# Side-chain replacements in an antibody Fv designed against lactoylglutathione lyase

The target is lactoylglutathione lyase from Pseudoalteromonas: MQVDDIRVFVPCKNYQQSCDFYQALGFNVEPASGDLSIATSGECSLFLQRYYKKEFAENLMLQVCVLNINEAFNTISKLTHFDIRFEGIKQEPWGKVIYLWGPSGELLHITELN

The starting Fv, numbered sequentially along each chain, is: VH: EVQLQESGAELMKPGASVKISCKATGYTFTLAFMEWIKQRPGHSLEWIGEINPLRGTTYYNEKVKGKVTFTADASSNTAYMQLSSLTSEDSAVYYCARDGPGDRYWGQGTTLTVSS VL: DIELTQSPATLSVTPGDSVSLSCRASQSVNENLHWYQQKSHESPRLLIKYATTLLSGIPSRFSGSGSGTDFTLSINSVETEDFGVYFCQQTYDDYSTFGGGTKLDIK

The two are predicted to dock like this:
């Protein structure tokens, strides 16, 4: 099997809030149907799904690689009106990381790789 | 097209147990939850709970704990609800419903009558 | 558990009347509120999903509005086939609930 692409479905507890959140992170968010949006940044995309189960969402982890962790931290720190939680910048062996829990409980490893 | 076919009507005595089935077609059975809903004559719909057929994870309304058990058989695309220690209060129509992406679909209902 | 309160319990109308049915949640369910119609001896039929999205094949005289705790199902110019019981359901919580229903009767 040769894989051509991988796309992640993010289950959304509050669909519009999740769309607004990913747009505020810098994704271009466009509806694909009444129940699905595509969030795109460069060559990367993920799906925002109008269907939520805690079992699906709270066990989801993504590494989101960024060019500048300090710019990412500034962006995230301004998102005070979303149901999110994040930690300060941590130094890991592979890079600098912000652990960010999105509005549906999805865990984003915002990472500037070494 | 999505279809949910429930087992036929049941006439049971108090104290017995019954197992109601719901066979799913028209979608990938393990990619959606199966809900169960109770409706007594002249009453509202009562959510009993649901099962994740892929993992076997179950969620029960607190009011039915100890009364109801959900199972699922992915090889036959069939969900089951077992009711134990039947009483006249268990007499109702029982629906299964698909809880997944897209639209919600309901079975035709299974009438359970518990009489002495 | 999130309680859904529907009002009125019964609504008697003449065909051609326009009506509004209320569903109020005990806490916010965002847009995760669905409307069903149930006719005598039938399974419930989904009319509106996510508060406002009308399902394919449902007449345009039906519409839904609201978010958070207050939701409305509206029927413009009721027809004889619209009589029955209407239920709301929230799916915001892992433990779903239904409202008590509103019976729409012919006057």
């Amino acid at each position: 099997m040769q894989v051509d692409d991988i796309r992640v479905f993010v289950p959304c507890k509050n669909y519009q809030q999740s769309c607004d959140f990913y747009q505020a992170l810098g994704f271009n968010v466009e509806p694909a149907s009444g129940d699905l949006s595509i969030a795109t940044s460069g060559e990367c995309s993920l799906f925002l799904q109008r269907y939520y189960k805690k079992e699906f969402a709270e066990n989801l982890m993504l590494q989101v690689c960024v060019l500048n962790i300090n710019e990412a931290f500034n962006t995230i720190s301004k998102l005070t009106h979303f149901d999110i939680r994040f930690e300060g910048i941590k130094q890991e062996p592979w890079g600098k990381v912000i652990y960010l829990w999105g509005p549906s409980g999805e865990l984003l490893h915002i990472t500037e790789l070494n | 097209e999505v279809q949910l076919q429930e087992s036929g009507a049941e006439l049971m005595k108090p104290g017995a147990s019954v197992k109601i089935s719901c066979k799913a077609t028209g979608y990938t059975f393990t990619l959606a939850f199966m809900e169960w809903i109770k409706q007594r004559p002249g009453h509202s719909l009562e959510w009993i709970g649901e099962i994740n057929p892929l993992r076997g994870t179950t969620y029960y309304n607190e009011k039915v704990k100890g009364k109801v058990t959900f199972t699922a058989d992915a090889s036959s695309n069939t969900a089951y609800m077992q009711l134990s220690s039947l009483t006249s209060e268990d007499s109702a129509v029982y629906y299964c419903a698909r809880d997944g992406p897209g639209d919600r679909y309901w079975g035709q209902g299974t009438t359970l009558t518990v009489s002495s | 558990d999130i309680e859904l309160t529907q009002s009125p319990a019964t609504l008697s109308v003449t065909p051609g009347d326009s009506v509004s049915l209320s569903c109020r949640a005990s806490q916010s369910v965002n847009e995760n509120l669905h409307w069903y119609q149930q006719k005598s001896h039938e399974s419930p039929r989904l009319l509106i999903k996510y508060a406002t999205t009308l399902l394919s094949g449902i007449p345009s005289r039906f519409s839904g509005s609201g978010s958070g705790t207050d939701f409305t199902l509206s029927i413009n110019s009721v027809e004889t086939e619209d009589f029955g019981v209407y239920f709301c359901q929230q799916t915001y919580d892992d433990y779903s609930t239904f409202g008590g229903g509103t019976k729409l009767d012919i006057k």

All structures and changes in binding described here are computational predictions, and none comes from a laboratory measurement.

Round 1. Heavy p.Gly102Arg in CDR-H3 is combined with light p.Glu31Arg in CDR-L1, and predicted affinity falls sharply. In the parent sequence, the best design so far, light Glu31 forms a salt bridge with target Arg50, while heavy Gly102 grazes target Asp35. The variant cannot be placed reliably. Charge repulsion or crowding could be responsible, but the two replacements cannot be judged separately.

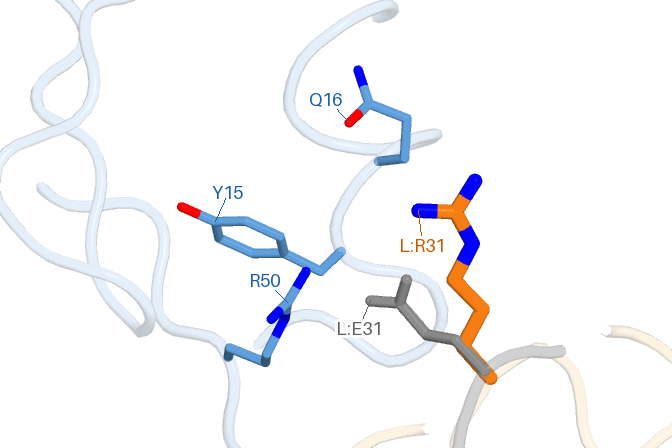
Light p.Glu31Arg, overlaid on the parent pose near target Tyr15, Gln16 and Arg50, with the old side chain gray, the new one orange and target residues blue. Only one of the repeated predictions is pictured each time, with dashes for its possible hydrogen bonds; the text goes by what most predictions agree on, which may be fewer bonds.

Round 2. Heavy p.Gly100Asp, in CDR-H3, is expected to hurt. The glycine lies just against target Tyr51, and with aspartate no dependable complex emerges. There may be little room for a charged side chain beside that ring.

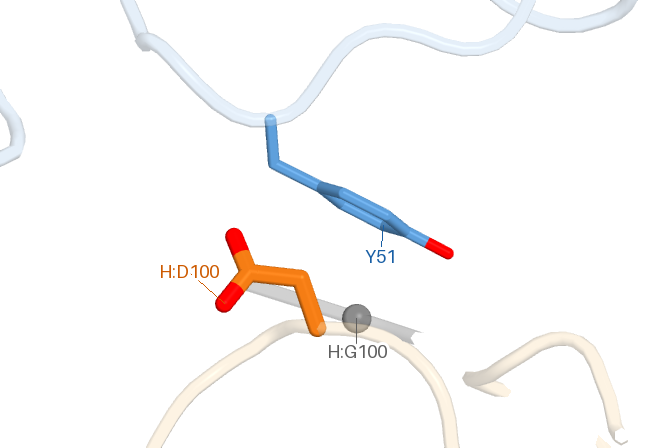
Heavy p.Gly100Asp beside target Tyr51.

Round 3. With heavy p.Phe33Glu in CDR-H1, predicted affinity falls steeply. The phenylalanine rests against target Lys53 and Phe56, whereas the variant's position is uncertain. Although glutamate could in principle pair with the lysine, it probably cannot substitute for a broad nonpolar surface.

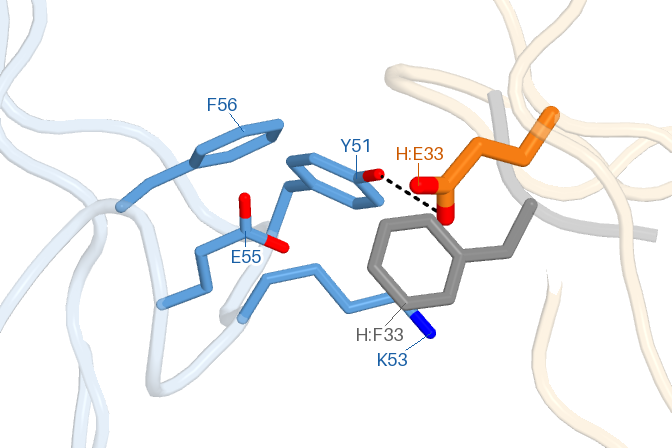
Heavy p.Phe33Glu among target Tyr51, Lys53, Glu55 and Phe56.

Round 4. Light p.Tyr50Phe in CDR-L2 and light p.Tyr92Phe in CDR-L3 together leave predicted affinity about level. The rings still lie against target Arg50 and Lys13, respectively, although the hydrogen bond from light Tyr50 to the backbone of target Arg50 disappears. Both hydroxyls seem dispensable here, but the parent sequence is retained.

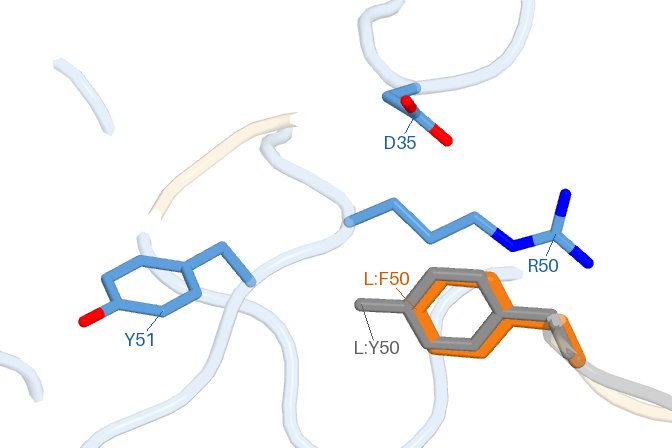
Light p.Tyr50Phe with target Asp35, Arg50 and Tyr51.

Round 5. Predicted affinity falls with light p.Tyr50Ser. The tyrosine offers target Arg50 both packing and a hydrogen bond, and the serine variant finds no convincing placement. Since phenylalanine is tolerated, the missing ring is the likelier cause.

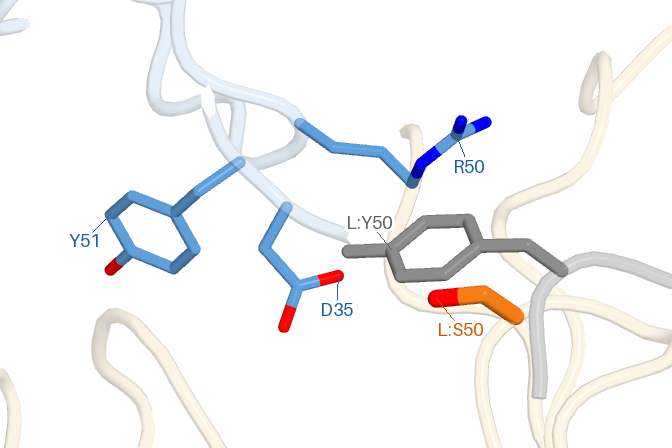
Light p.Tyr50Ser with target Asp35, Arg50 and Tyr51.

Round 6. Heavy p.Asp99Ser, in CDR-H3, is expected to hurt binding. The aspartate makes a salt bridge with target Lys53 and a backbone hydrogen bond with target Tyr51. The variant's contacts are uncertain, but serine cannot balance the lysine's charge, which plausibly explains the decline.

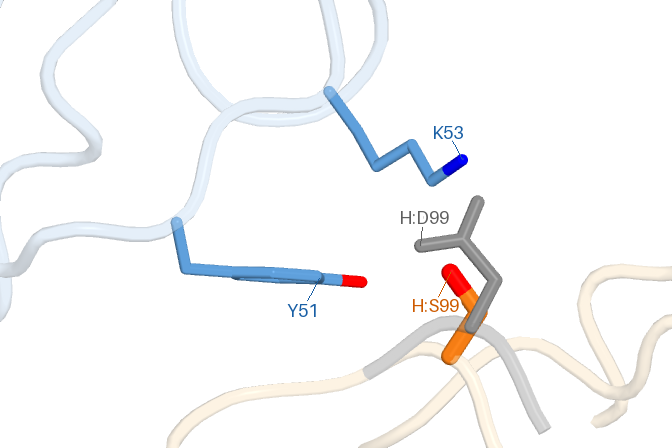
Heavy p.Asp99Ser near target Tyr51 and Lys53.

Round 7. Heavy p.Thr57Arg, in CDR-H2, makes little difference to predicted affinity and is not kept. Threonine touches target Glu55 and hydrogen-bonds to it, while arginine preserves only the packing. Despite the opposite charges, no salt bridge appears.

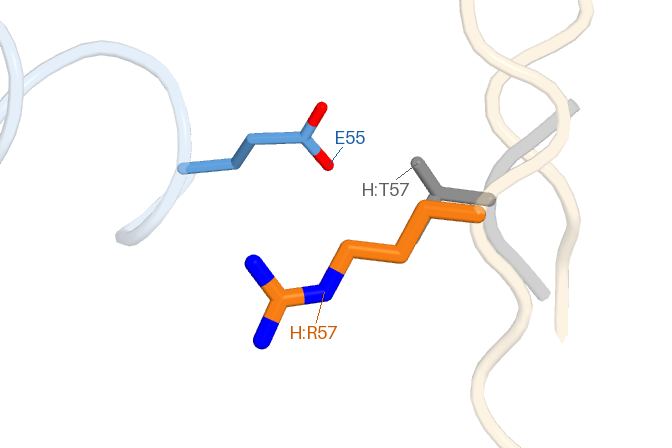
Heavy p.Thr57Arg beside target Glu55.

Round 8. With light p.Glu31Val, predicted affinity rises, and the variant becomes the parent sequence. The salt bridge to target Arg50 gives way to packing against target Asn14. Light Asn30 shifts its packing from target Asn14 to Lys13, light Asn32 meets target Tyr52, and light Tyr50 hydrogen-bonds to that residue's backbone. Meanwhile, heavy Asn52 and Arg55 lose their hydrogen bond and salt bridge to target Glu55. The compact valine may let the light chain settle well enough to outweigh these losses.

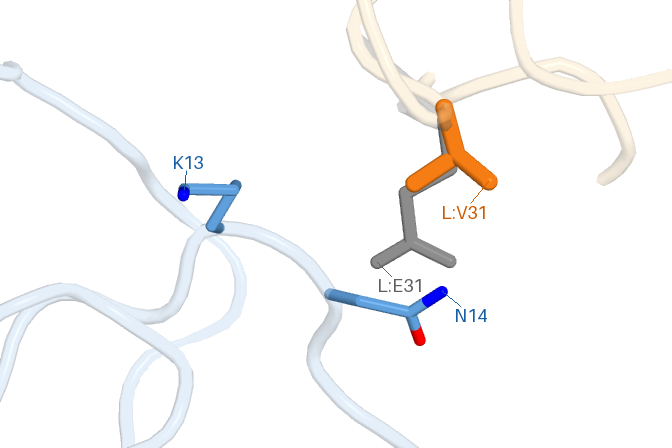
Light p.Glu31Val near target Lys13 and Asn14, with the previous binder overlaid on the new pose.

Round 9. Heavy p.Asn52Arg and heavy p.Tyr59His, both in CDR-H2, are together expected to help, and both are carried forward. Heavy Arg52 lies against target Phe56, which the asparagine only brushes. Heavy His59 scarcely reaches target Glu55, giving up the tyrosine's hydrogen bond, and heavy Asp99 loses its backbone hydrogen bond with target Tyr51. Arginine's flat, charged end suits an aromatic neighbour, but neither replacement can be credited alone.

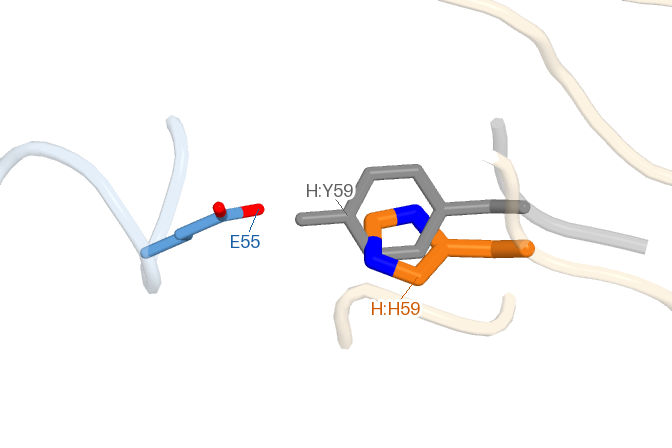
Heavy p.Tyr59His beside target Glu55.

Round 10. Pairing heavy p.Pro101Leu in CDR-H3 with light p.Tyr92Lys brings a large fall in predicted affinity. In the parent, the proline sits against target Tyr51 and the tyrosine against target Lys13; the variant has no trustworthy pose. Leucine may alter the loop's shape, and the new lysine may repel the target's, though their shares are unknown.

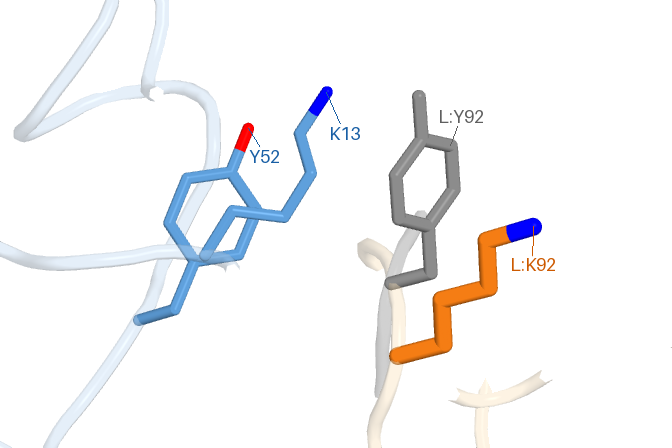
Light p.Tyr92Lys near target Lys13 and Tyr52.

Round 11. Predicted affinity is essentially unchanged by heavy p.Thr57Ser, so the parent sequence stands. Threonine by now only skims target Glu55, and serine makes no persistent contact. As with arginine, the result suggests a peripheral position.

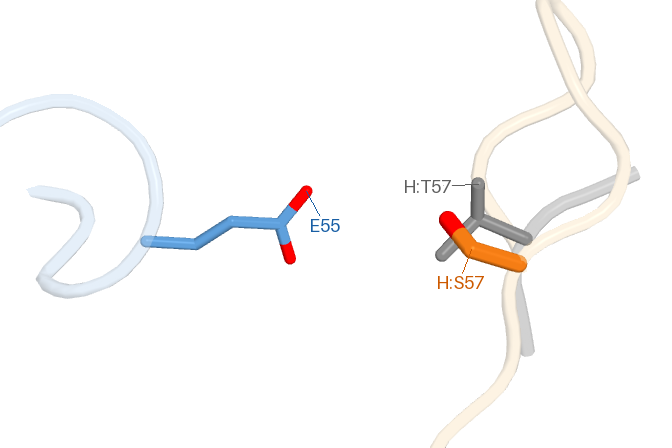
Heavy p.Thr57Ser with target Glu55.

Round 12. Heavy p.Gly102Glu is expected to hurt severely. The glycine lies just within reach of target Asp35, and the variant yields no reliable complex. Repulsion between acids is plausible, but arginine here also features in a steep loss, albeit with a second replacement, so space or backbone flexibility may matter too.

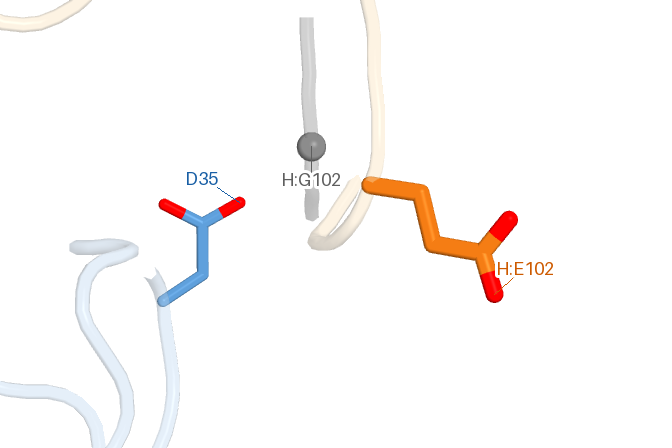
Heavy p.Gly102Glu beside target Asp35.

Round 13. Predicted affinity falls sharply with heavy p.Pro101Tyr. The proline's fit against target Tyr51 is replaced by an uncertain arrangement. Taken with the paired leucine variant, this suggests that the loop depends on proline's small, rigid ring.

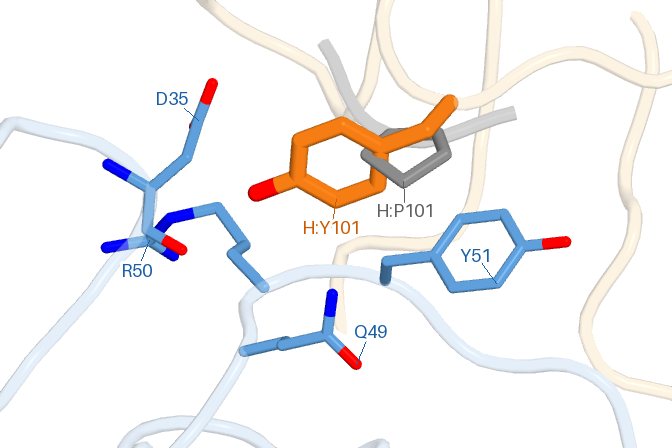
Heavy p.Pro101Tyr among target Asp35, Gln49, Arg50 and Tyr51.

Round 14. Light p.Tyr92Val is expected to help and enters the parent sequence. Where tyrosine leans on target Lys13, valine makes only glancing contact with target Lys13, Tyr52 and Lys54. Light Asn30 and Asn32 also lose their packing against target Lys13 and Tyr52, respectively. The contacts do not explain this gain.

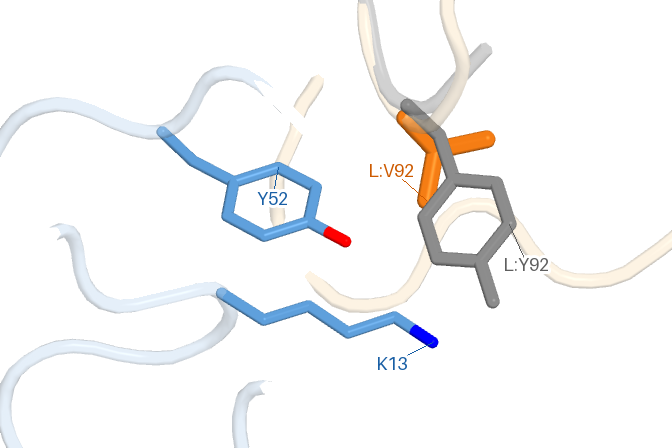
Light p.Tyr92Val near target Lys13 and Tyr52.

Round 15. The framework replacement light p.Lys49Ile lowers predicted affinity. Lysine forms a salt bridge with target Asp35, whereas isoleucine merely grazes target Arg50. Light Asp94 gains packing against target Lys54 and a hydrogen bond to its backbone, apparently too little to offset the lost charge pair.

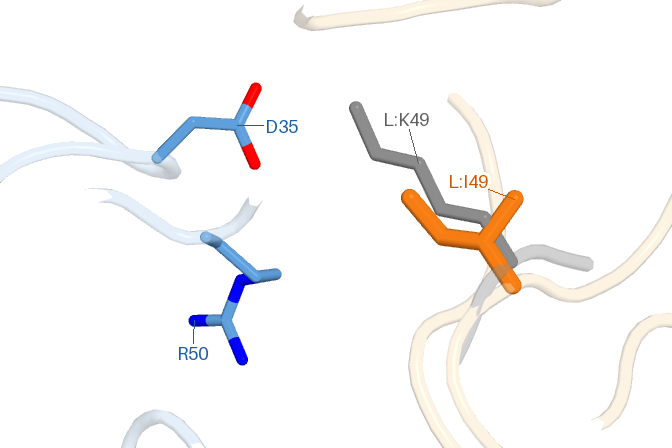
Light p.Lys49Ile near target Asp35 and Arg50.

Round 16. Light p.Tyr50Glu is expected to hurt. The tyrosine covers target Arg50 and Tyr51 and hydrogen-bonds to the backbone of target Tyr52. Glutamate keeps only the arginine contact, adding a salt bridge there, while light Lys49 comes close to that same positive charge. New packing of heavy Asp99 against target Tyr51 and light Asn30 against target Lys13 does not make up the difference. As with serine, losing the ring seems costly.

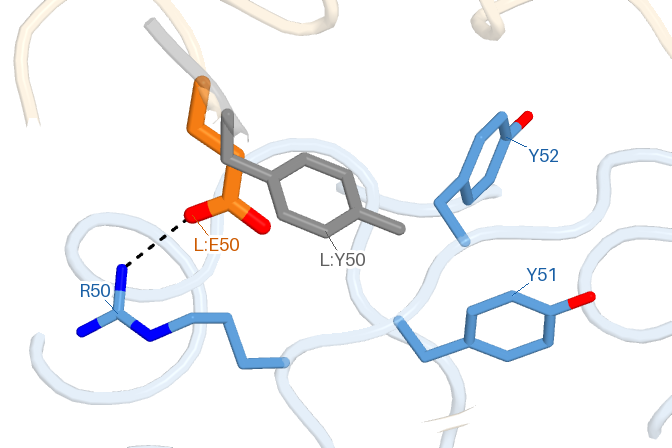
Light p.Tyr50Glu with target Arg50, Tyr51 and Tyr52.

Round 17. Heavy p.Gly100Leu causes a large fall in predicted affinity. Glycine lightly touches target Tyr51, and the leucine variant cannot be positioned with confidence. Because acidic and nonpolar side chains both fare poorly, the loop probably needs glycine's small size or backbone freedom.

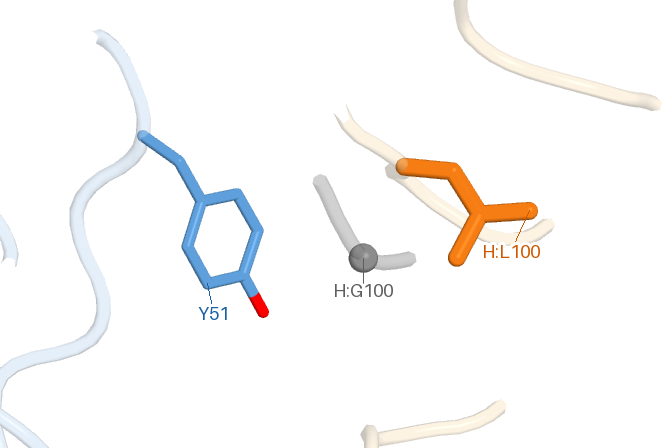
Heavy p.Gly100Leu beside target Tyr51.

Round 18. When heavy p.Phe33Tyr accompanies light p.Val92Tyr, predicted affinity falls. Heavy Tyr33 stays against target Lys53 and Phe56 and adds a hydrogen bond to target Glu55. Light Tyr92 and Asn30 regain packing with target Lys13, as does light Asn32 with target Tyr52. These added contacts do not explain the decline. Undoing round 14 could account for it, leaving the effect of heavy Tyr33 unresolved.

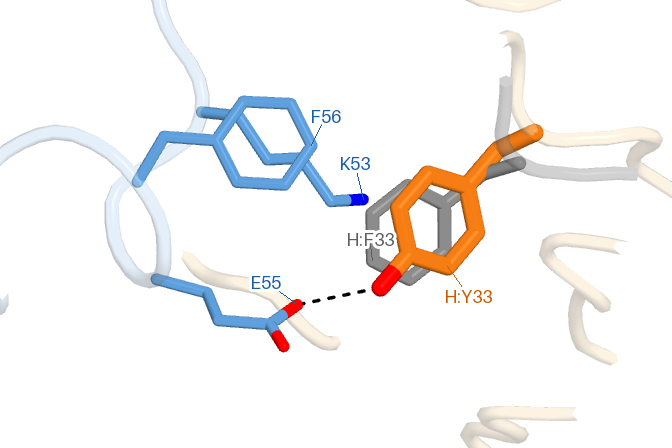
Heavy p.Phe33Tyr with target Lys53, Glu55 and Phe56.

The best design is that of round 14, carrying heavy p.Asn52Arg and p.Tyr59His with light p.Glu31Val and p.Tyr92Val. Its predicted affinity is far above that of the starting Fv, and its interface is modelled with moderate confidence.

Its sequence is: VH: EVQLQESGAELMKPGASVKISCKATGYTFTLAFMEWIKQRPGHSLEWIGEIRPLRGTTHYNEKVKGKVTFTADASSNTAYMQLSSLTSEDSAVYYCARDGPGDRYWGQGTTLTVSS VL: DIELTQSPATLSVTPGDSVSLSCRASQSVNVNLHWYQQKSHESPRLLIKYATTLLSGIPSRFSGSGSGTDFTLSINSVETEDFGVYFCQQTVDDYSTFGGGTKLDIK

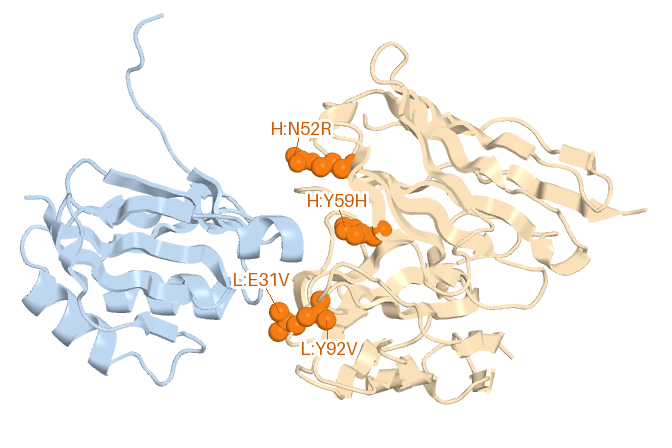
The whole final complex, with the target pale blue, the binder pale orange and side chains that differ from the start as orange spheres.

Against this target, the predictions favor aromatic packing supported by specific charge pairs. They call for a ring at heavy position 33, against target Lys53 and Phe56, and another at light position 50, against target Arg50 and Tyr51. They also favor an acid at heavy 99 for target Lys53 and a base at light 49 for target Asp35. Heavy Glu50 likewise pairs with target Lys53, and light Asn30 and Asn32 hydrogen-bond to target Asn14 and the Lys13 backbone, although these binder positions are untested.

Compact valines are preferred at light 31 and 92, as is the combination of heavy Arg52, against target Phe56, with heavy His59. Heavy position 57 appears tolerant. The predictions argue against enlarging heavy Gly100, Pro101 or Gly102 beside target Tyr51 and Asp35, and against trading either key ring for an acid. An added salt bridge or hydrogen bond does not by itself ensure higher predicted affinity.